Biochemist: The target is a HipA N-terminal domain-containing protein from Gammaproteobacteria.

Target sequence: MGRKVNVFMFGKLAGTIEEFNDQFAFTYSDNYKGKSVSLSLPIAQKTHLSKELHPYFTGLIPEGWLKKRFSEIQKIDERDTFGLLSANGADLLGAITVLPYVREHDSAKQVINT

Starting binder: NSSKEENQKIAKKIEKRIQLLRKEAKKLFKELEEEAEKSGSLNDEAFEKVYEKRLEIIQIFKQPIYILEKLQQEFMP

Co-folded model of the target and the binder:
């Protein structure tokens, strides 16, 4: 059983990132009406598999000293980029927000009061 | 189709601007971290100060990046 999170773009559910065994999958939601979240994640491809967390998402996490401090405080290995993204996903630069996984029908509640 | 090619060129141009802003923010984060390291300690007080200044930088860059991403969506595939 792997970890999973909801990915919102402009406050609307865009898809999920799921960790399983030795890879990660970003999957666009069937009900997502927007465009590609990134030029490196074209919406024409519903699921994007990668051995590591996709570089687009990795680029959103804190780096350097703060990454180390968050790792210490949150008890998350510095190399666990998915874990760091999940724990810090509410305050990212830009249109992307990462929040704990809930079923799509329930996901609107995650962003309503932001 | 040539209009789709034109849109993709515009989206890539906006992407370069977005990445420049992200790079500038990361440069400021790195400078902030370097000043904290000169103090020789990563104690809780130093962390709290660095974290608060990081949030200030985030607030400066959040809106410009968000606006460019919104604009970019009009040209994305």
């Amino acid at each position: 059983m792997g970890r999973k999170v909801n990915v919102f773009m402009f406050g609307k559910l865009a898809g999920t990132i799921e960790e399983f065994n030795d890879q990660f999958a970003f999957t666009y939601s069937d009900n997502y009406k927007g465009k590609s979240v990134s030029l490196s994640l074209p919406i024409a491809q519903k699921t994007h598999l990668s051995k590591e967390l996709h570089p687009y998402f990795t680029g959103l996490i804190p780096e350097g000293w703060l990454k180390k401090r968050f790792s210490e405080i949150q008890k998350i290995d510095e190399r666990d980029t998915f874990g760091l993204l999940s724990a810090n996903g509410a305050d990212l630069l830009g249109a992307i927000t990462v929040l704990p996984y809930v079923r799509e029908h329930d996901s609107a509640k995650q962003v309503i009061n932001t | 189709n040539s209009s789709k090619e034109e849109n993709q060129k515009i989206a890539k141009k906006i992407e370069k601007r977005i990445q420049l802003l992200r790079k500038e923010a990361k440069k400021l984060f790195k400078e902030l971290e370097e000043e904290a390291e000169k103090s020789g300690s990563l104690n809780d007080e130093a962390f709290e100060k660095v974290y608060e200044k990081r949030l200030e930088i985030i607030q400066i860059f959040k809106q410009p990046i968000y606006i460019l991403e919104k604009l970019q969506q009009e040209f994305m595939p």

Structural biologist: All structures and binding effects here are computational predictions, with no experimental measurements behind them.

Biochemist: The first trial changes the binder's glutamate 69 to phenylalanine and methionine 76 to histidine. What do the originals touch?

Structural biologist: Glu69, in the second helix, meets target Phe10, Gly94 and Ala95, hydrogen-bonding to Ala95's backbone. Met76, in the tail, lies along target Lys35, Ser36, Ser38 and Leu39. The predicted loss is large, so the starting binder remains the reference. No reliable pose emerges, though phenylalanine's side chain cannot supply that hydrogen bond.

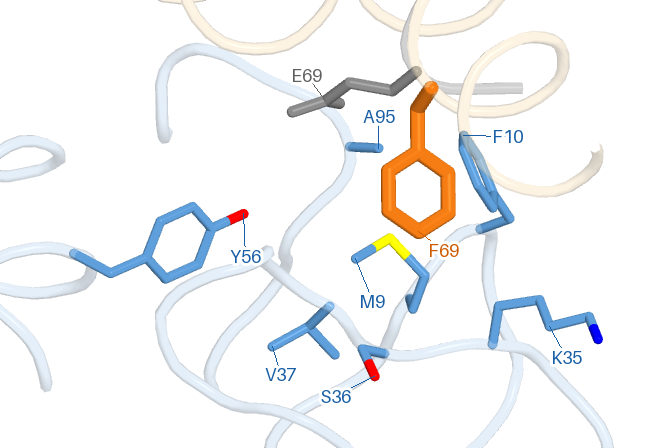
Glutamate 69 to phenylalanine near Phe10 and Ala95, with the old side chain gray, the new orange and target residues blue. In every panel, a dashed line is a polar contact in that particular model; a bond that most other predictions lack is treated as absent in the text.

Biochemist: What about tyrosine 51 to glutamate with arginine 54 to leucine?

Structural biologist: These second-helix residues cover target Phe70, and Pro62 and Leu66, respectively. The pair is predicted to be strongly deleterious. The placement is uncertain, but a carboxylate may suit this hydrophobic patch poorly.

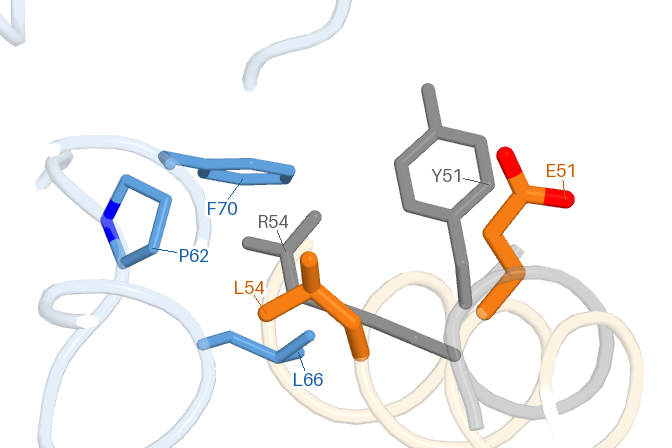
Both substitutions laid onto the earlier pose, beside Pro62, Leu66 and Phe70.

Biochemist: And alanine 11 to tyrosine, phenylalanine 47 to tyrosine and glutamine 73 to valine?

Structural biologist: Ala11 grazes target Leu39, Phe47 rests on Trp65, Arg69 and Ile73, and Gln73 hydrogen-bonds to the Lys35 and Ser36 backbone. Affinity is expected to fall sharply. No dependable pose shows why, although valine lacks glutamine's bonding amide.

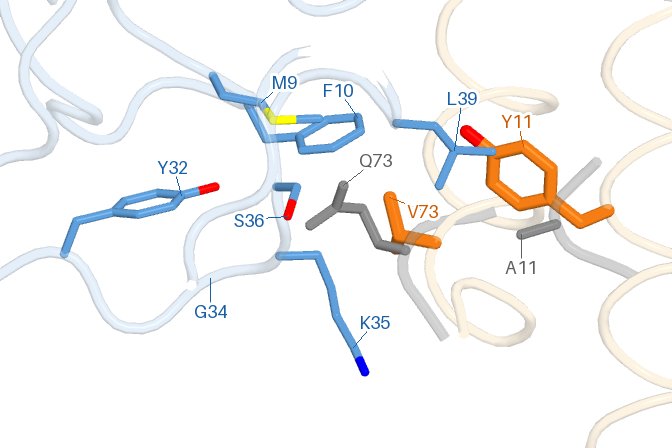
Glutamine 73 to valine and alanine 11 to tyrosine, with Lys35, Ser36 and Leu39.

Biochemist: How does arginine 22 to alanine fare with proline 77 to leucine?

Structural biologist: Arg22, in the first helix, bonds to target Leu93's backbone, and the terminal Pro77 to Ser36. This is a predicted loss. Leu77 keeps the Ser36 bonds while Ala22 loses contact, making the missing arginine the likelier cause.

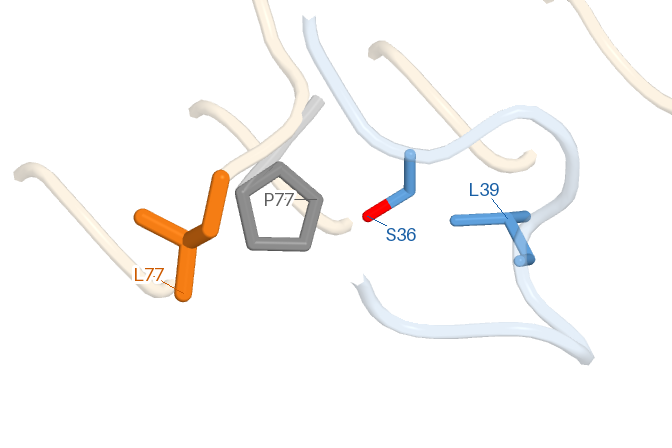
Proline 77 to leucine beside Ser36 and Leu39.

Biochemist: Isoleucine 65 to methionine with glutamine 73 to leucine?

Structural biologist: Ile65 sits against target Leu93 and Gly94, while Gln73 holds the Lys35 loop. The combination is expected to reduce affinity greatly. It has no trustworthy pose, but again a hydrocarbon replaces Gln73's amide, suggesting those bonds matter.

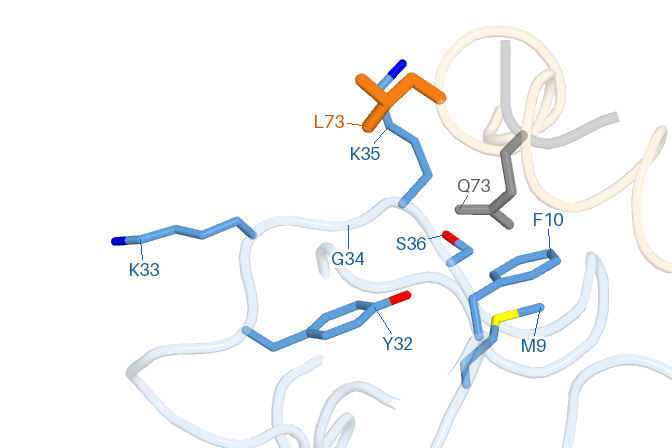
Glutamine 73 to leucine laid onto the earlier pose, near Phe10, Lys35 and Ser36.

Biochemist: Suppose we combine arginine 54 to leucine, tyrosine 66 to leucine and proline 77 to alanine.

Structural biologist: Arg54 touches target Pro62 and Leu66, Tyr66 touches Phe10 and Ala95, and Pro77 bonds to Ser36. The set is predicted to be deleterious. The replacements give up Pro62, Phe10 and the Ser36 bonds, respectively, and any of these could contribute.

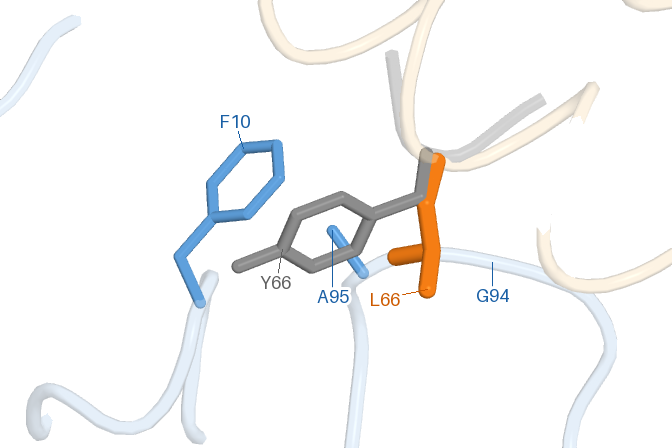
Tyrosine 66 to leucine with Phe10, Gly94 and Ala95.

Biochemist: What of phenylalanine 61 to tyrosine, tyrosine 66 to tryptophan and glutamate 69 to glutamine?

Structural biologist: Phe61 only brushes target Leu93, while Tyr66 and Glu69 share Phe10 and Ala95. They give a predicted gain and become the reference. Tyr61 stays marginal, Trp66 adds Gly94, and Gln69 keeps the Ala95 bond while gaining one to target Tyr56. Binder Lys62 also bonds to target Leu92's backbone. Broader packing and extra bonds plausibly help, though no substitution is isolated.

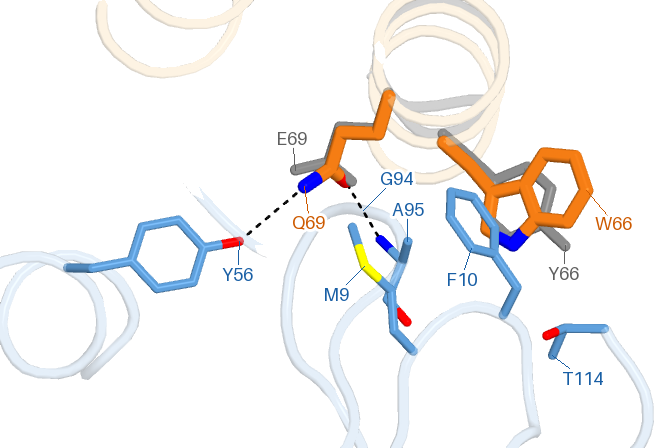
Glutamate 69 to glutamine and tyrosine 66 to tryptophan, with Phe10, Tyr56, Gly94 and Ala95.

Biochemist: From there, glutamate 33 to serine and tryptophan 66 to asparagine?

Structural biologist: Glu33 lies against target Gly64 and Trp65, bonding to the latter's backbone; Trp66 covers Phe10, Gly94 and Ala95. Together they are expected to reduce affinity. Ser33 loses its bond, and Asn66 gains one to Ala95 but leaves Phe10. As with leucine, the absent aromatic ring may be costly.

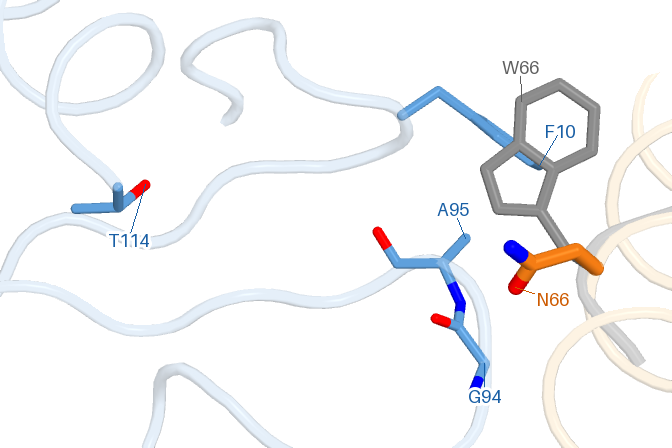
Tryptophan 66 to asparagine near Phe10, Gly94 and Ala95.

Biochemist: And glutamate 31 to lysine with glutamate 33 to glycine?

Structural biologist: Both are in the first helix, where Glu31 has no lasting target contact and Glu33 holds Trp65. The pair is predicted to be beneficial and joins the reference. Neither new residue makes much contact, but binder Phe29, Glu37 and Leu55 now reach target Leu66, Trp65 and Asp91, respectively. The helices may settle differently, and Glu33's bond appears dispensable.

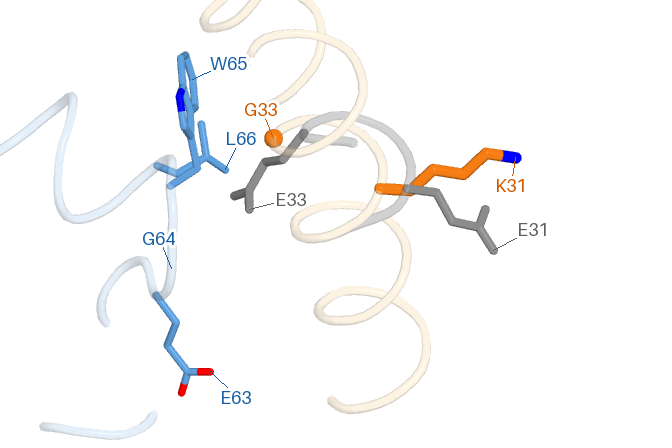
Glutamate 33 to glycine and glutamate 31 to lysine, with Glu63, Gly64, Trp65 and Leu66.

Biochemist: Tyrosine 51 to glutamine with glutamine 59 to arginine?

Structural biologist: Tyr51 now touches target Phe70 and bonds to Asp91, while Gln59 has no steady partner. These are expected to enhance affinity, and both enter the reference. Gln51 keeps only Phe70, and Arg59 stays unengaged, so the contacts leave the gain unexplained.

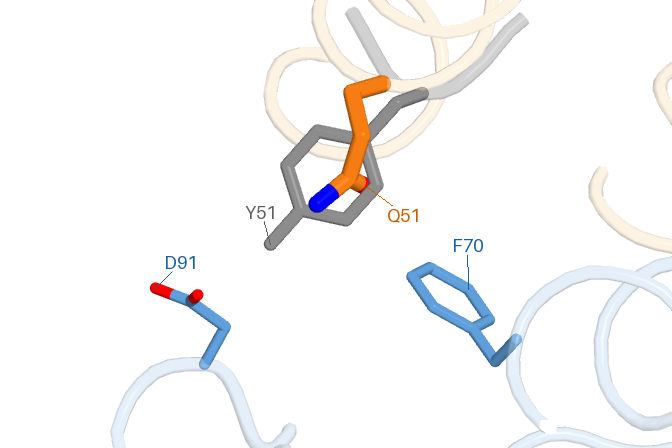
Tyrosine 51 to glutamine with Phe70 and Asp91.

Biochemist: How about isoleucine 60 to lysine and methionine 76 to glutamine?

Structural biologist: Ile60 makes no stable target contact; Met76 lines the loop from Lys35 to Leu39. The result is a predicted loss. Gln76 bonds to target Ser36 but leaves Ser38, and binder Pro77 trades its Ser36 bonds for one to Lys35. Methionine's flexible, nonpolar chain may seat the tail better.

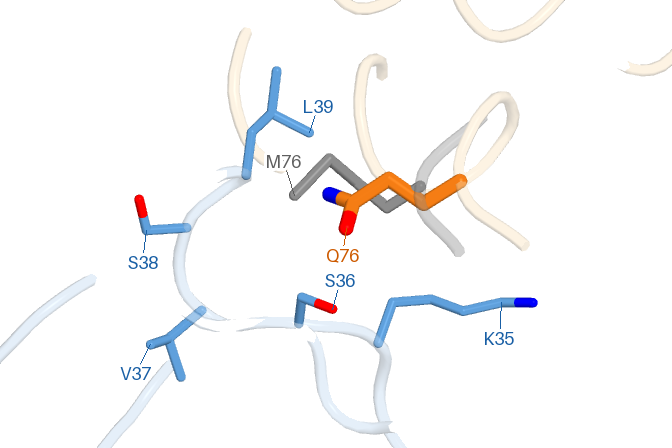
Methionine 76 to glutamine along Lys35, Ser36, Ser38 and Leu39.

Biochemist: What if methionine 76 to glutamine accompanies lysine 23 to arginine and phenylalanine 29 to isoleucine?

Structural biologist: Met76 lines that loop, Lys23 has no steady partner, and Phe29 rests on target Leu66. A large loss is predicted. Ile29 scarcely reaches Leu66, Gln76 again leaves Ser38, and binder Gln73 loses both backbone bonds, so two regions probably suffer together.

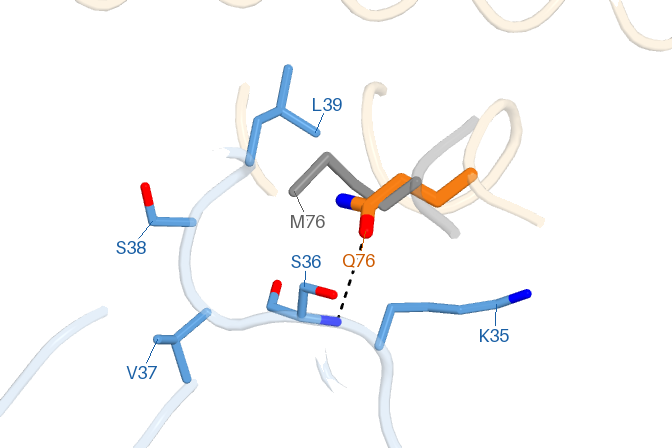
Methionine 76 to glutamine with Lys35, Ser36 and Leu39.

Biochemist: Isoleucine 58 to glutamate with proline 77 to alanine?

Structural biologist: Ile58 contacts target Asp91 and Leu93, and Pro77 bonds to Ser36. This is predicted to be strongly deleterious. Glu58 keeps only Leu93, perhaps repelled by Asp91's like charge, and Ala77 again loses the Ser36 bonds.

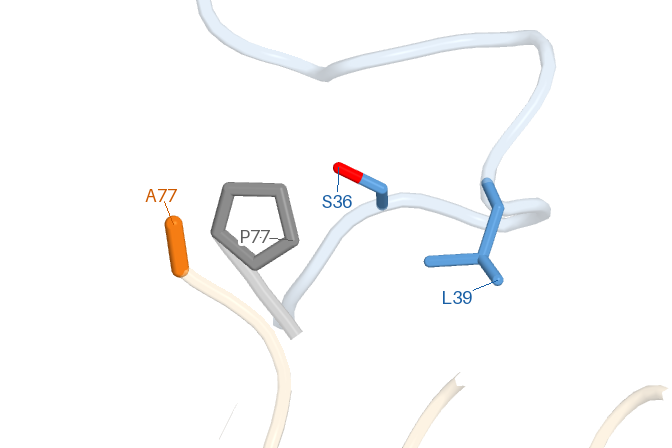
Proline 77 to alanine near Ser36 and Leu39.

Biochemist: And lysine 62 to glutamate with proline 77 to serine?

Structural biologist: Lys62 bonds to the backbone of target Leu92 and Gly94, while Pro77 holds Ser36. Affinity is expected to drop steeply. Both sets of bonds vanish, and glutamate probably fails because it cannot donate to backbone carbonyls as lysine does.

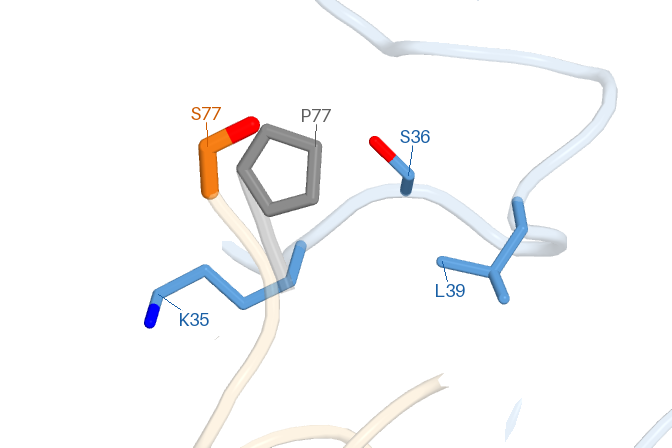
Proline 77 to serine with Lys35, Ser36 and Leu39.

Biochemist: What happens with lysine 26 to tyrosine and isoleucine 65 to leucine?

Structural biologist: Lys26 forms a salt bridge with target Glu63, and Ile65 lies on Leu93 and Gly94. The predicted loss is large. Leu65 keeps its partners, while Tyr26 touches target Leu93 and bonds to Gly59's backbone. That seemingly cannot replace the salt bridge, and binder Gln69 also loses its Tyr56 bond.

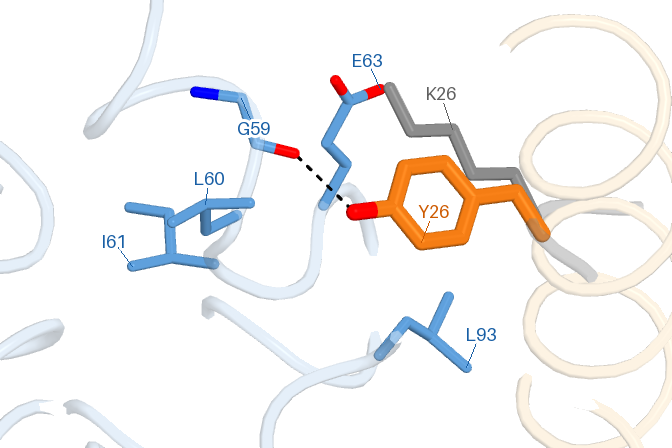
Lysine 26 to tyrosine with Gly59, Glu63 and Leu93.

Biochemist: Arginine 22 to lysine with phenylalanine 47 to tyrosine?

Structural biologist: Arg22 bonds to target Leu93's backbone, and Phe47 nestles against Arg69, Phe70 and Ile73. The pair is expected to reduce affinity greatly. The binder shifts, Lys22 disengages, Tyr47 merely skims target Met9 and Phe10, and the Glu63 salt bridge breaks. Lysine may be too short, or the added hydroxyl may fit poorly.

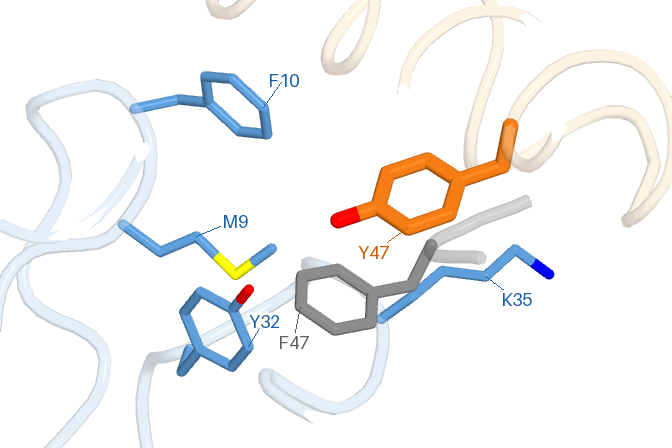
Phenylalanine 47 to tyrosine near Met9 and Phe10, with the old binder laid onto the new pose.

Biochemist: Which design is best overall?

Structural biologist: The reference carrying Lys31, Gly33, Gln51, Arg59, Tyr61, Trp66 and Gln69, with a confidently modelled interface and a large predicted gain over the start.

Final binder: NSSKEENQKIAKKIEKRIQLLRKEAKKLFKKLGEEAEKSGSLNDEAFEKVQEKRLEIIRIYKQPIWILQKLQQEFMP

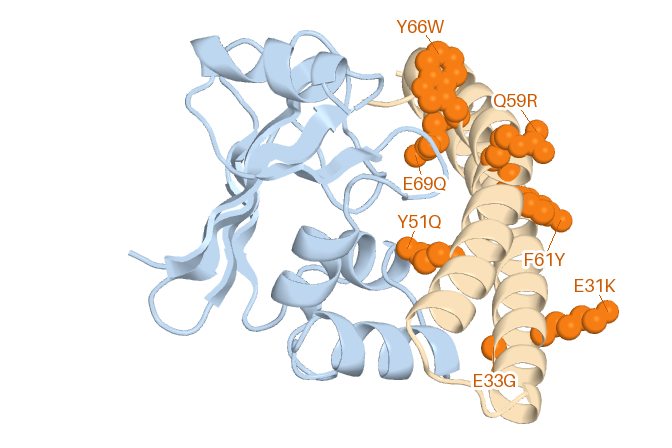
The final complex, target pale blue and binder pale orange, with side chains that differ from the start as orange spheres.

Biochemist: So what does this target want?

Structural biologist: The predictions favor a large aromatic at binder position 66 against target Phe10, and hydrophobic side chains at 29, 47, 58 and 65 against Leu66, Phe70 and Leu93. They favor binder Arg22 and Lys62 bonding to the backbone around target Leu93, Lys26 pairing with Glu63, and glutamines at 69 and 73 bonding to Tyr56, Ala95 and the Lys35 loop. Binder Met76 and Pro77 hold the tail along that loop.

They disfavor acids at binder positions 51, 58 and 62, hydrocarbons at 69 and 73, tyrosine at 47, and small residues at 66 and 77. Since substitutions always come in groups, each preference remains an inference.